Q: What surface of the target does this binder cover?

A: The target is the acyl carrier protein AcpXL from Xanthomonadaceae. The binder, a 90-residue minibinder, lays its first and third helices over a target helix bearing hydrophobic and acidic side chains, and reaches the neighboring loops.

Q: The target sequence is: MTPSIESQIHSIVAKHGEIDPARLTPDAKLQDLGVDSLEAIEILFDIEEHFDITFPQRDPNLDDGSLGKLVQAVEDALAAKAAAGAAQPAH

The starting binder is: SLEEKERRLQRRVARVFIDLFRDFRREGRSRPPLEEVMRELERRLEENGIDVENFRSEDVVFEDPEDAEIVKRRIMAGMENRYEYYLDLQ

Predicted structure:
């Protein structure tokens, strides 16, 4: 069984700190969870490697720093990847 | 494959990028201008065995120079996005 995208992202984030699972809420920001700015950038690269995706340039979902927006950014990137892989995805 | 080559180079570029910010923080420079960041990134990539002009390394070479250019643009734009994310979190 494949864990949810959200669950997988939470696991990646938790590797960068001793984070109480109850604090991993959609409105929680990485800074508030004790993740500094360098660790946050490392998390983004780990996520890209884990999901085999590349976040688009200037993704507004990433500007916020919240877990919920981060999950949305990954879901959007996976959808875009799936669309690009389909034969003739648009007329 | 082209995707695998891009991932390998992206990972190497990312490591150099993170080390660059670690050094800026050590120097007390947490908000260097983007232009300076990208210039220093290119310099350090050369020091780390990545030919920025041709976008190749000892273990990753693109057969088509056009592919190398496309990948270079994607990776470098991705680093710009990461810098802006870094600034938002400070």
């Amino acid at each position: 069984m494949t864990p949810s995208i959200e669950s997988q992202i939470h696991s990646i984030v938790a590797k960068h700190g001793e984070i109480d699972p109850a604090r991993l809420t959609p409105d929680a920001k990485l800074q508030d969870l004790g993740v500094d700015s360098l660790e946050a950038i490392e998390i983004l690269f780990d996520i890209e490697e884990h999901f085999d995706i590349t976040f688009p340039q200037r993704d507004p979902n990433l500007d916020d720093g919240s877990l919920g927006k981060l999950v949305q950014a990954v879901e959007d990137a996976l959808a875009a990847k799936a669309a690009a892989g389909a034969a003739q995805p648009a007329h | 494959s082209l995707e695998e080559k891009e991932r390998r180079l992206q990972r190497r570029v990312a490591r150099v990028f993170i080390d660059l910010f670690r050094d800026f923080r050590r120097e007390g420079r947490s908000r260097p201008p983007l232009e300076e960041v990208m210039r220093e990134l290119e310099r350090r990539l050369e020091e780390n065995g990545i030919d920025v002009e041709n976008f190749r390394s000892e273990d990753v070479v693109f057969e088509d120079p056009e592919d190398a250019e496309i990948v270079k643009r994607r990776i470098m734009a991705g680093m710009e996005n990461r810098y802006e994310y870094y600034l938002d979190l400070q």

How are the edits judged?

A: All structures, and all verdicts on whether binding rises, falls or holds, are computed rather than measured. Each round is compared with the working design, the best so far.

Q: The binder's Phe21, in helix 1, rests against the target's Leu38 and Ile41. Does F21P make it a weaker binder?

A: Yes, it is predicted to be weaker, so Phe21 stays. No reliable pose emerges, but proline probably disturbs the helix while removing hydrophobic contact.

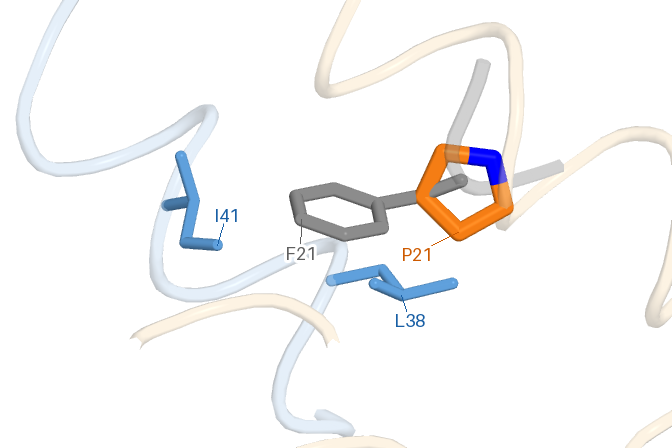
F21P beside target Leu38 and Ile41, with the old side chain gray, the new one orange and target residues blue. In every panel, a dashed line is a polar contact in that particular model; the text follows the consensus of the predictions, so the two can differ.

Q: Binder Arg7 forms a salt bridge with target Asp52 and hydrogen bonds to Thr54 and the Ile53 backbone. Binder Tyr86, in helix 3, covers target Ser37, Leu38 and Ile41. Do R7N and Y86L together improve complementarity?

A: No, predicted binding worsens, and neither is kept. The pose is uncertain. Losing either the charge pair or the broad aromatic ring could be responsible.

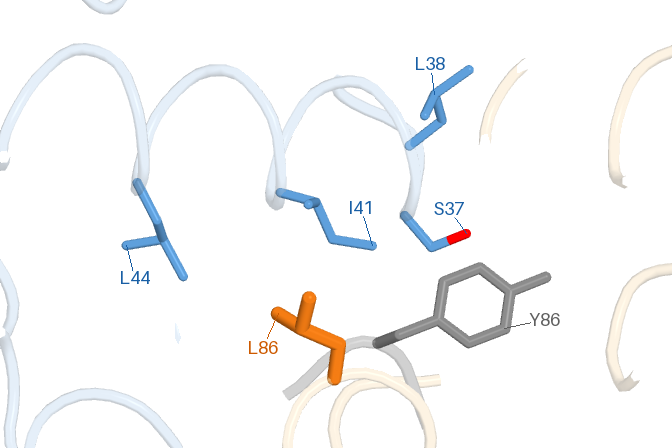
Y86L with target Ser37, Leu38, Ile41 and Leu44.

Q: Back at binder Phe21, against target Leu38 and Ile41, does the binder attach better after F21W?

A: No, it is expected to attach less well, and the edit is dropped. There is no dependable pose to inspect, though tryptophan may be too bulky here.

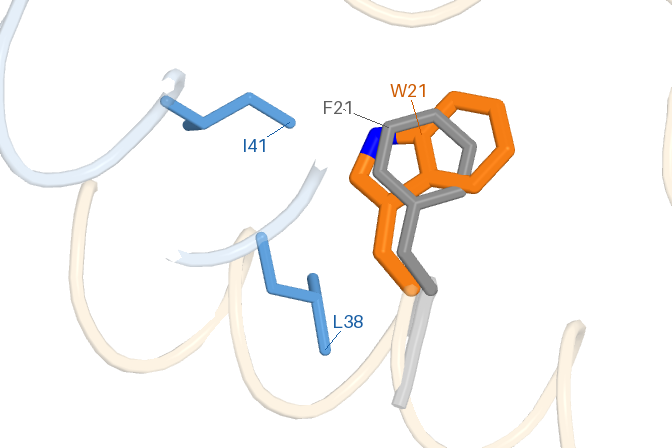
F21W near target Leu38 and Ile41.

Q: Binder Asp88, in helix 3, sits near another negative charge, target Asp63. Is D88R an upgrade?

A: Yes, a predicted upgrade, and it enters the working design. Arg88 forms a salt bridge with Asp63. Turning repulsion into attraction probably outweighs its closeness to the target's positive Arg58 and the loss of a backbone hydrogen bond from binder Leu89 to target Gln31.

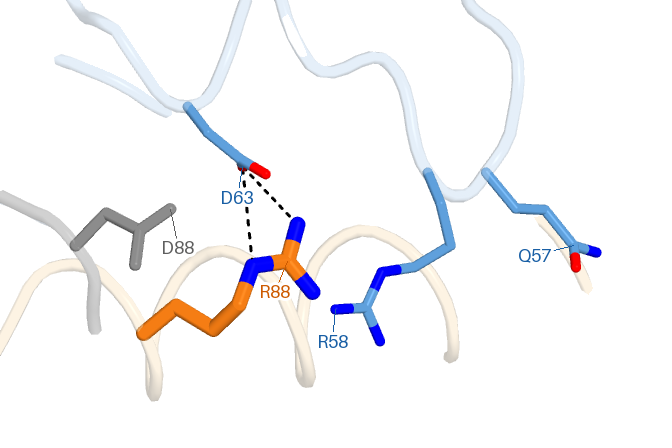
D88R with target Gln57, Arg58 and Asp63.

Q: Binder Met79, in helix 3, leans on target Phe45. Relative to the working design, is the M79W variant tighter or looser?

A: Far looser in the prediction, so Met79 stays. The variant cannot be placed with confidence. A large, rigid ring plausibly fails to fit where flexible methionine does.

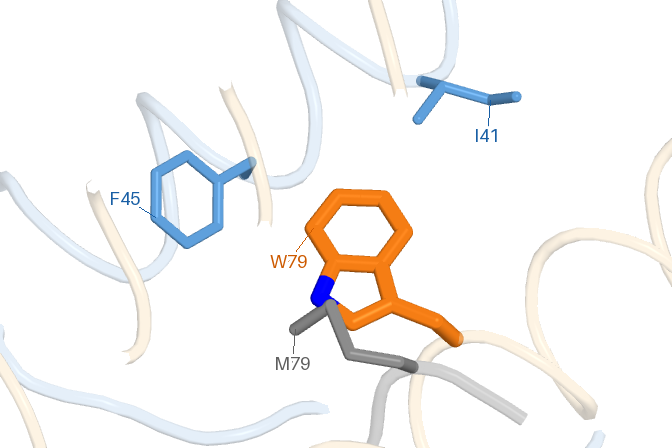
M79W beside target Ile41 and Phe45.

Q: Binder Arg7, in helix 1, still pairs with target Asp52. Does R7K weaken binding?

A: No, computed binding is about unchanged, and Arg7 remains. Lysine makes the same salt bridge, suggesting that either positive side chain serves.

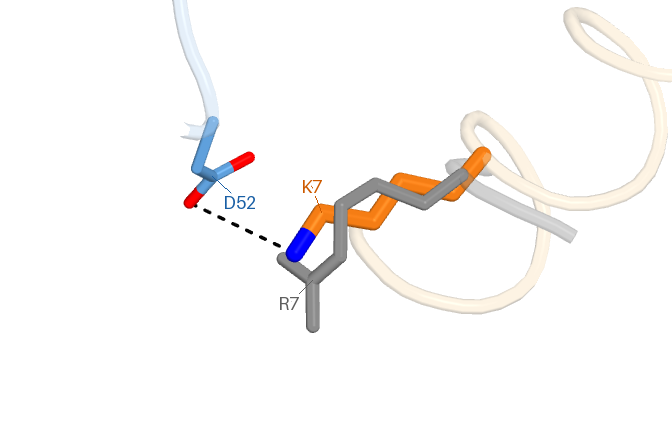
R7K next to target Asp52.

Q: Binder Tyr85, in helix 3, touches target Leu44 and hydrogen bonds to the Leu62 backbone. Does Y85F improve the fit?

A: No, modelled binding is much the same, so tyrosine stays. Phenylalanine loses the hydrogen bond but contacts target Ala40, Leu44 and Leu62, which may compensate.

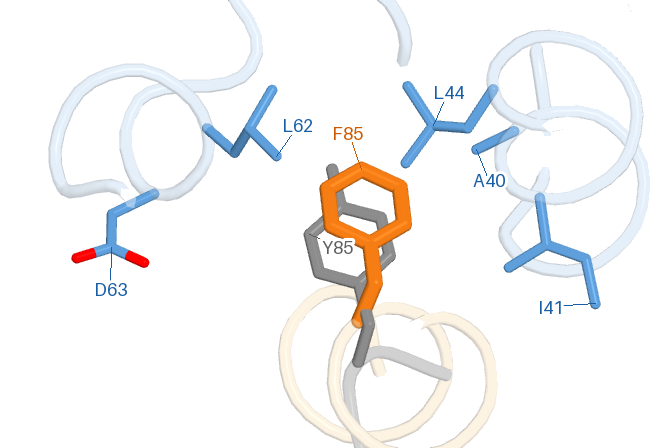
Y85F among target Ala40, Ile41, Leu44, Leu62 and Asp63.

Q: In the working design, Phe21 only grazes target Leu38. Does the binder attach better after F21L?

A: Yes, it is predicted to attach better, and F21L is carried forward. Leu21 settles against Leu38, and binder Arg88 is no longer close to target Arg58. Given the proline and tryptophan results, this site seems to suit a moderately sized, helix-friendly hydrophobic residue.

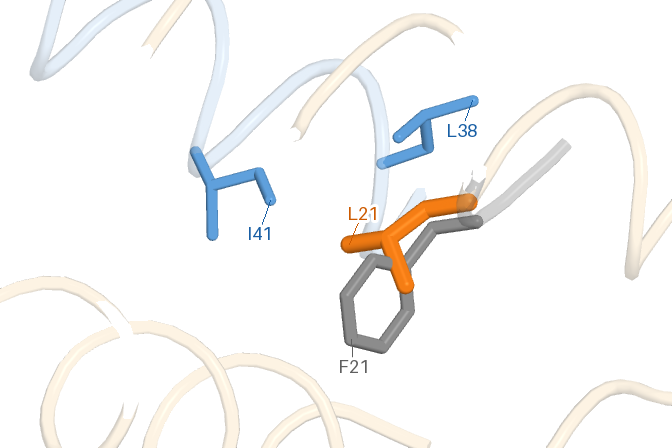
F21L beside target Leu38 and Ile41.

Q: Binder Arg25, in helix 1, has a salt bridge to target Asp36 and lies against Leu38. Is R25E an upgrade?

A: No, more of a predicted sidegrade, and it is not adopted. Glu25 loses the bridge but still touches Leu38. New backbone hydrogen bonds from binder Leu89 and Gln90 to target Ser37 may offset the loss, or the bridge may simply matter little.

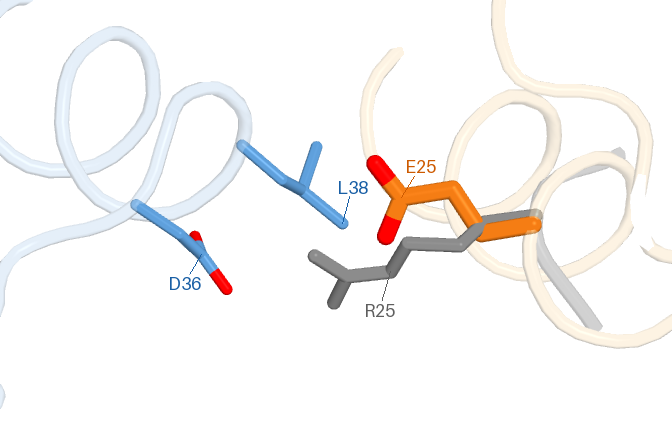
R25E with target Asp36 and Leu38.

Q: Binder Asn81, in helix 3, contacts target Gln57. Is the N81S variant tighter or looser?

A: Neither; computed affinity roughly matches the working design, which keeps Asn81. Serine holds the contact and adds a hydrogen bond to the Gln57 backbone, without evident benefit.

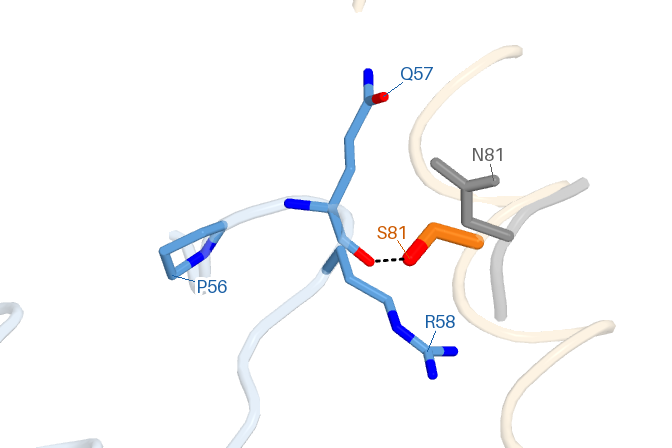
N81S near target Pro56, Gln57 and Arg58.

Q: With Leu21 in place, binder Tyr85 touches target Ile41, Leu44 and Leu62, and still hydrogen bonds to the Leu62 backbone. Does Y85F weaken this version?

A: Yes, predicted binding is weaker, and the edit is set aside. Phenylalanine touches the same residues without the hydrogen bond. Unlike before, it gains no new contacts in exchange, which may explain why the same edit fares differently.

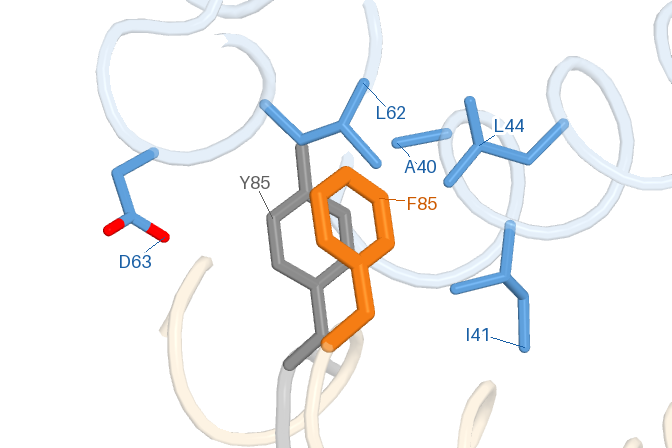
Y85F with target Ala40, Ile41, Leu44, Leu62 and Asp63.

Q: Binder Phe17, in helix 1, meets target Phe45. Does F17L improve complementarity?

A: No, expected binding is essentially unchanged, and Phe17 stays. Leucine also reaches Phe45, so this hydrophobic contact apparently needs no aromatic ring.

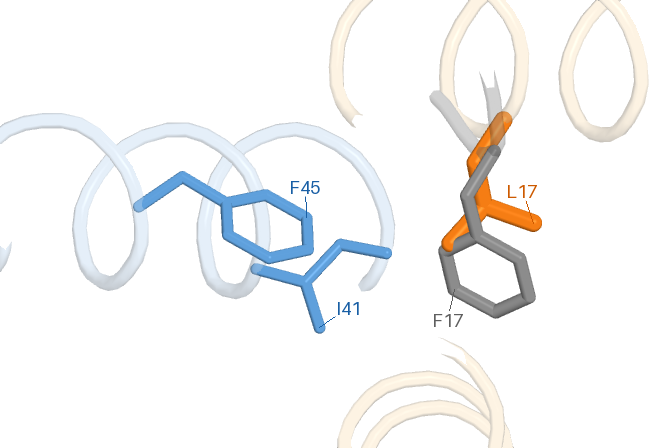
F17L beside target Ile41 and Phe45.

Q: Binder Asn81 rests on target Gln57, while binder Tyr85 contacts target Ile41, Leu44 and Leu62, with its hydrogen bond intact. After N81A and Y85L together, does the binder attach better?

A: Yes, it attaches better in the model, and both edits join the working design. Ala81 still touches Gln57, Leu85 meets target Ile41 and Asp63, and binder Arg82 gains hydrogen bonds to the backbone of target Pro56 and Gln57. Smaller, helix-favoring neighbors may let Arg82 reach that loop, making up for tyrosine's lost bond, but neither edit can be credited alone.

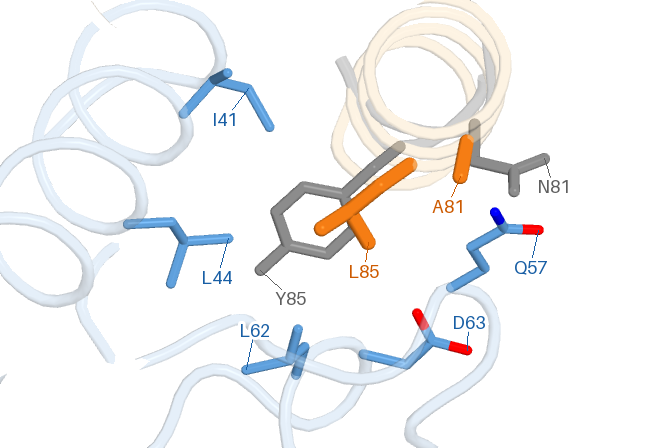
Y85L and N81A with target Ile41, Leu44, Gln57, Leu62 and Asp63.

Q: Besides making those backbone bonds, binder Arg82 lies on target Phe45, and binder Arg88 pairs with target Asp63. Is R82T with R88V an upgrade?

A: No, a predicted downgrade, so both arginines stay. Thr82 touches target Ile41 and Phe45, and Val88 touches Asp63, but the hydrogen bonds and salt bridge are gone. Their loss probably explains the decline, though each edit's share is unknown.

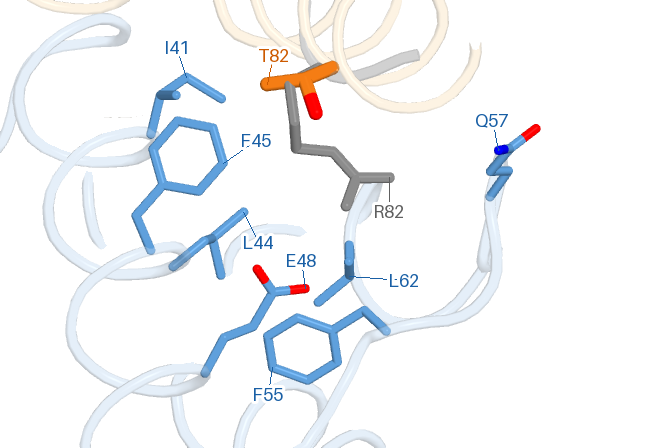
R82T among target Ile41, Leu44, Phe45, Glu48 and Gln57.

Q: Binder Arg25 engages target Asp36 and Leu38, and binder Leu85 sits against target Ile41 and Asp63. Is the variant with R25S and L85R tighter or looser?

A: Far looser, by prediction, and both edits are discarded. Ser25 makes no lasting contact, while Arg85 lies against target Ile41 and Leu62. Binder Arg82 loses its bonds to the loop, and binder Ile18 loses touch with Ile41. A long, charged side chain among hydrophobic residues may unsettle the interface, although the lost contacts at position 25 could contribute.

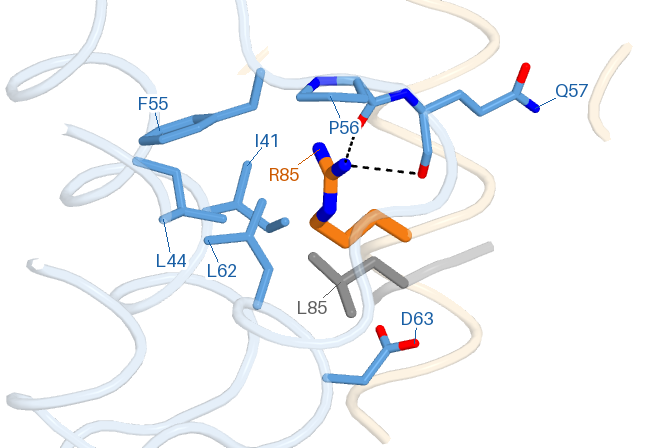
L85R with target Ile41, Leu44, Pro56, Gln57, Leu62 and Asp63.

Q: Binder Ala77, in helix 3, just brushes target Gln57. Does A77K make the binder weaker?

A: No, predicted binding holds about level, and Ala77 remains. Lysine also scarcely reaches Gln57, so the position is probably peripheral.

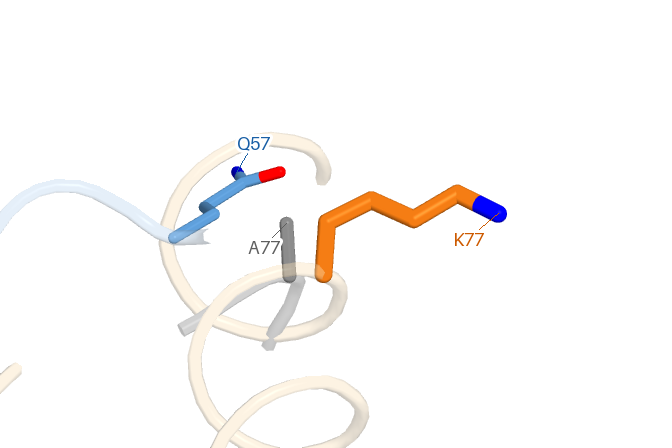
A77K near target Gln57.

Q: Binder Arg25 still bridges to target Asp36 and touches Leu38, and binder Ala77 skims target Gln57. Do R25E and A77E together improve complementarity?

A: No, computed binding is about the same, and neither is kept. Glu25 holds on to Leu38 despite the like charge of Asp36 nearby, and Glu77 hardly meets Gln57. Charge appears to count for little at either site.

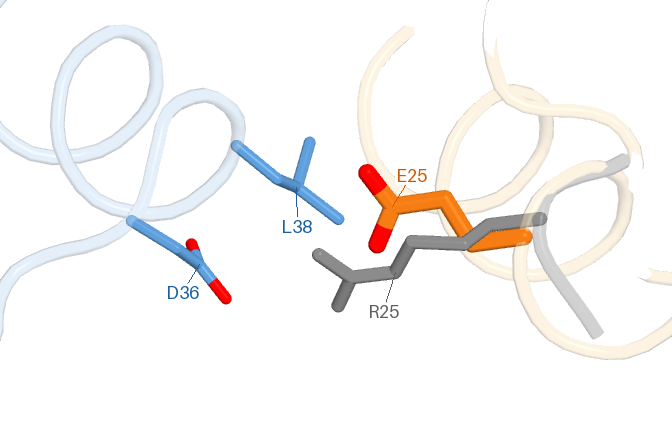
R25E beside target Asp36 and Leu38.

Q: Binder Arg25 has those same partners, and binder Ala81 rests on target Gln57. After R25E and A81D, does the binder attach better?

A: No, it is expected to attach about as before, so the working design stands. Glu25 keeps only the Leu38 contact. Asp81 touches Gln57 and hydrogen bonds to the backbone of target Arg58, perhaps balancing the loop bonds that binder Arg82 loses.

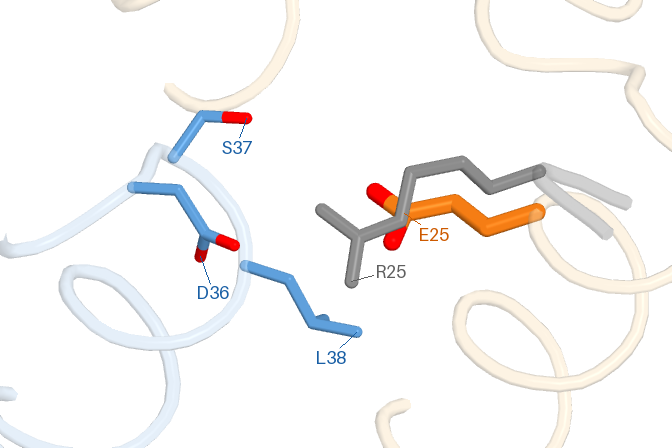
R25E with target Asp36, Ser37 and Leu38.

Q: Which design ranks best overall?

A: The one carrying F21L, N81A, Y85L and D88R. It is predicted to bind far better than the start, with a confidently modelled interface. Its sequence is: SLEEKERRLQRRVARVFIDLLRDFRREGRSRPPLEEVMRELERRLEENGIDVENFRSEDVVFEDPEDAEIVKRRIMAGMEARYELYLRLQ

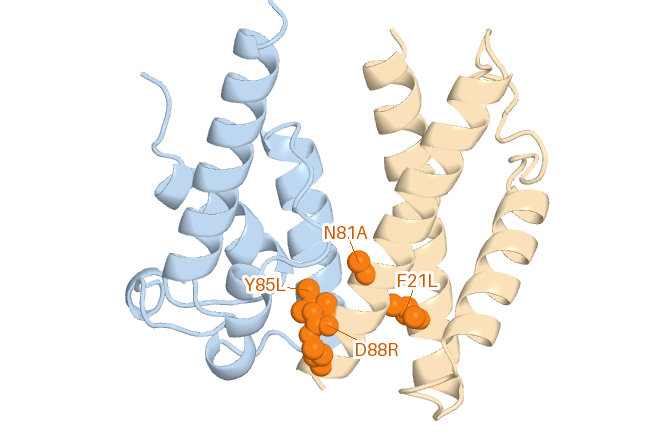
The whole final complex, with the target pale blue, the binder pale orange and side chains that differ from the start as orange spheres.

Q: What does this target want from a binder?

A: The predictions favor well-fitted hydrophobic cover over the target's Leu38, Ile41 and Phe45, supplied by binder Ala14, Phe17, Ile18, Leu21, Met79, Leu85 and Tyr86. Leucine does best of the residues tried at 21, position 17 accepts leucine or phenylalanine, and Leu85 is favored in combination with Ala81.

Around that patch, they favor positive side chains facing the target's acids: arginine at binder position 88 for Asp63, and arginine or lysine at 7 for Asp52. Binder Arg22 pairs with target Glu42, though no round tests it, and binder Arg82 spans target Phe45 and the loop backbone. Binder positions 25 and 77 tolerate either charge, so not every modelled salt bridge is needed.

The predictions argue against proline at binder position 21, and against tryptophan at 21 or especially 79. They also disfavor Y85F once Leu21 is present, and the pairs R7N with Y86L, R82T with R88V, and most strongly R25S with L85R, which puts a charge against the hydrophobic patch.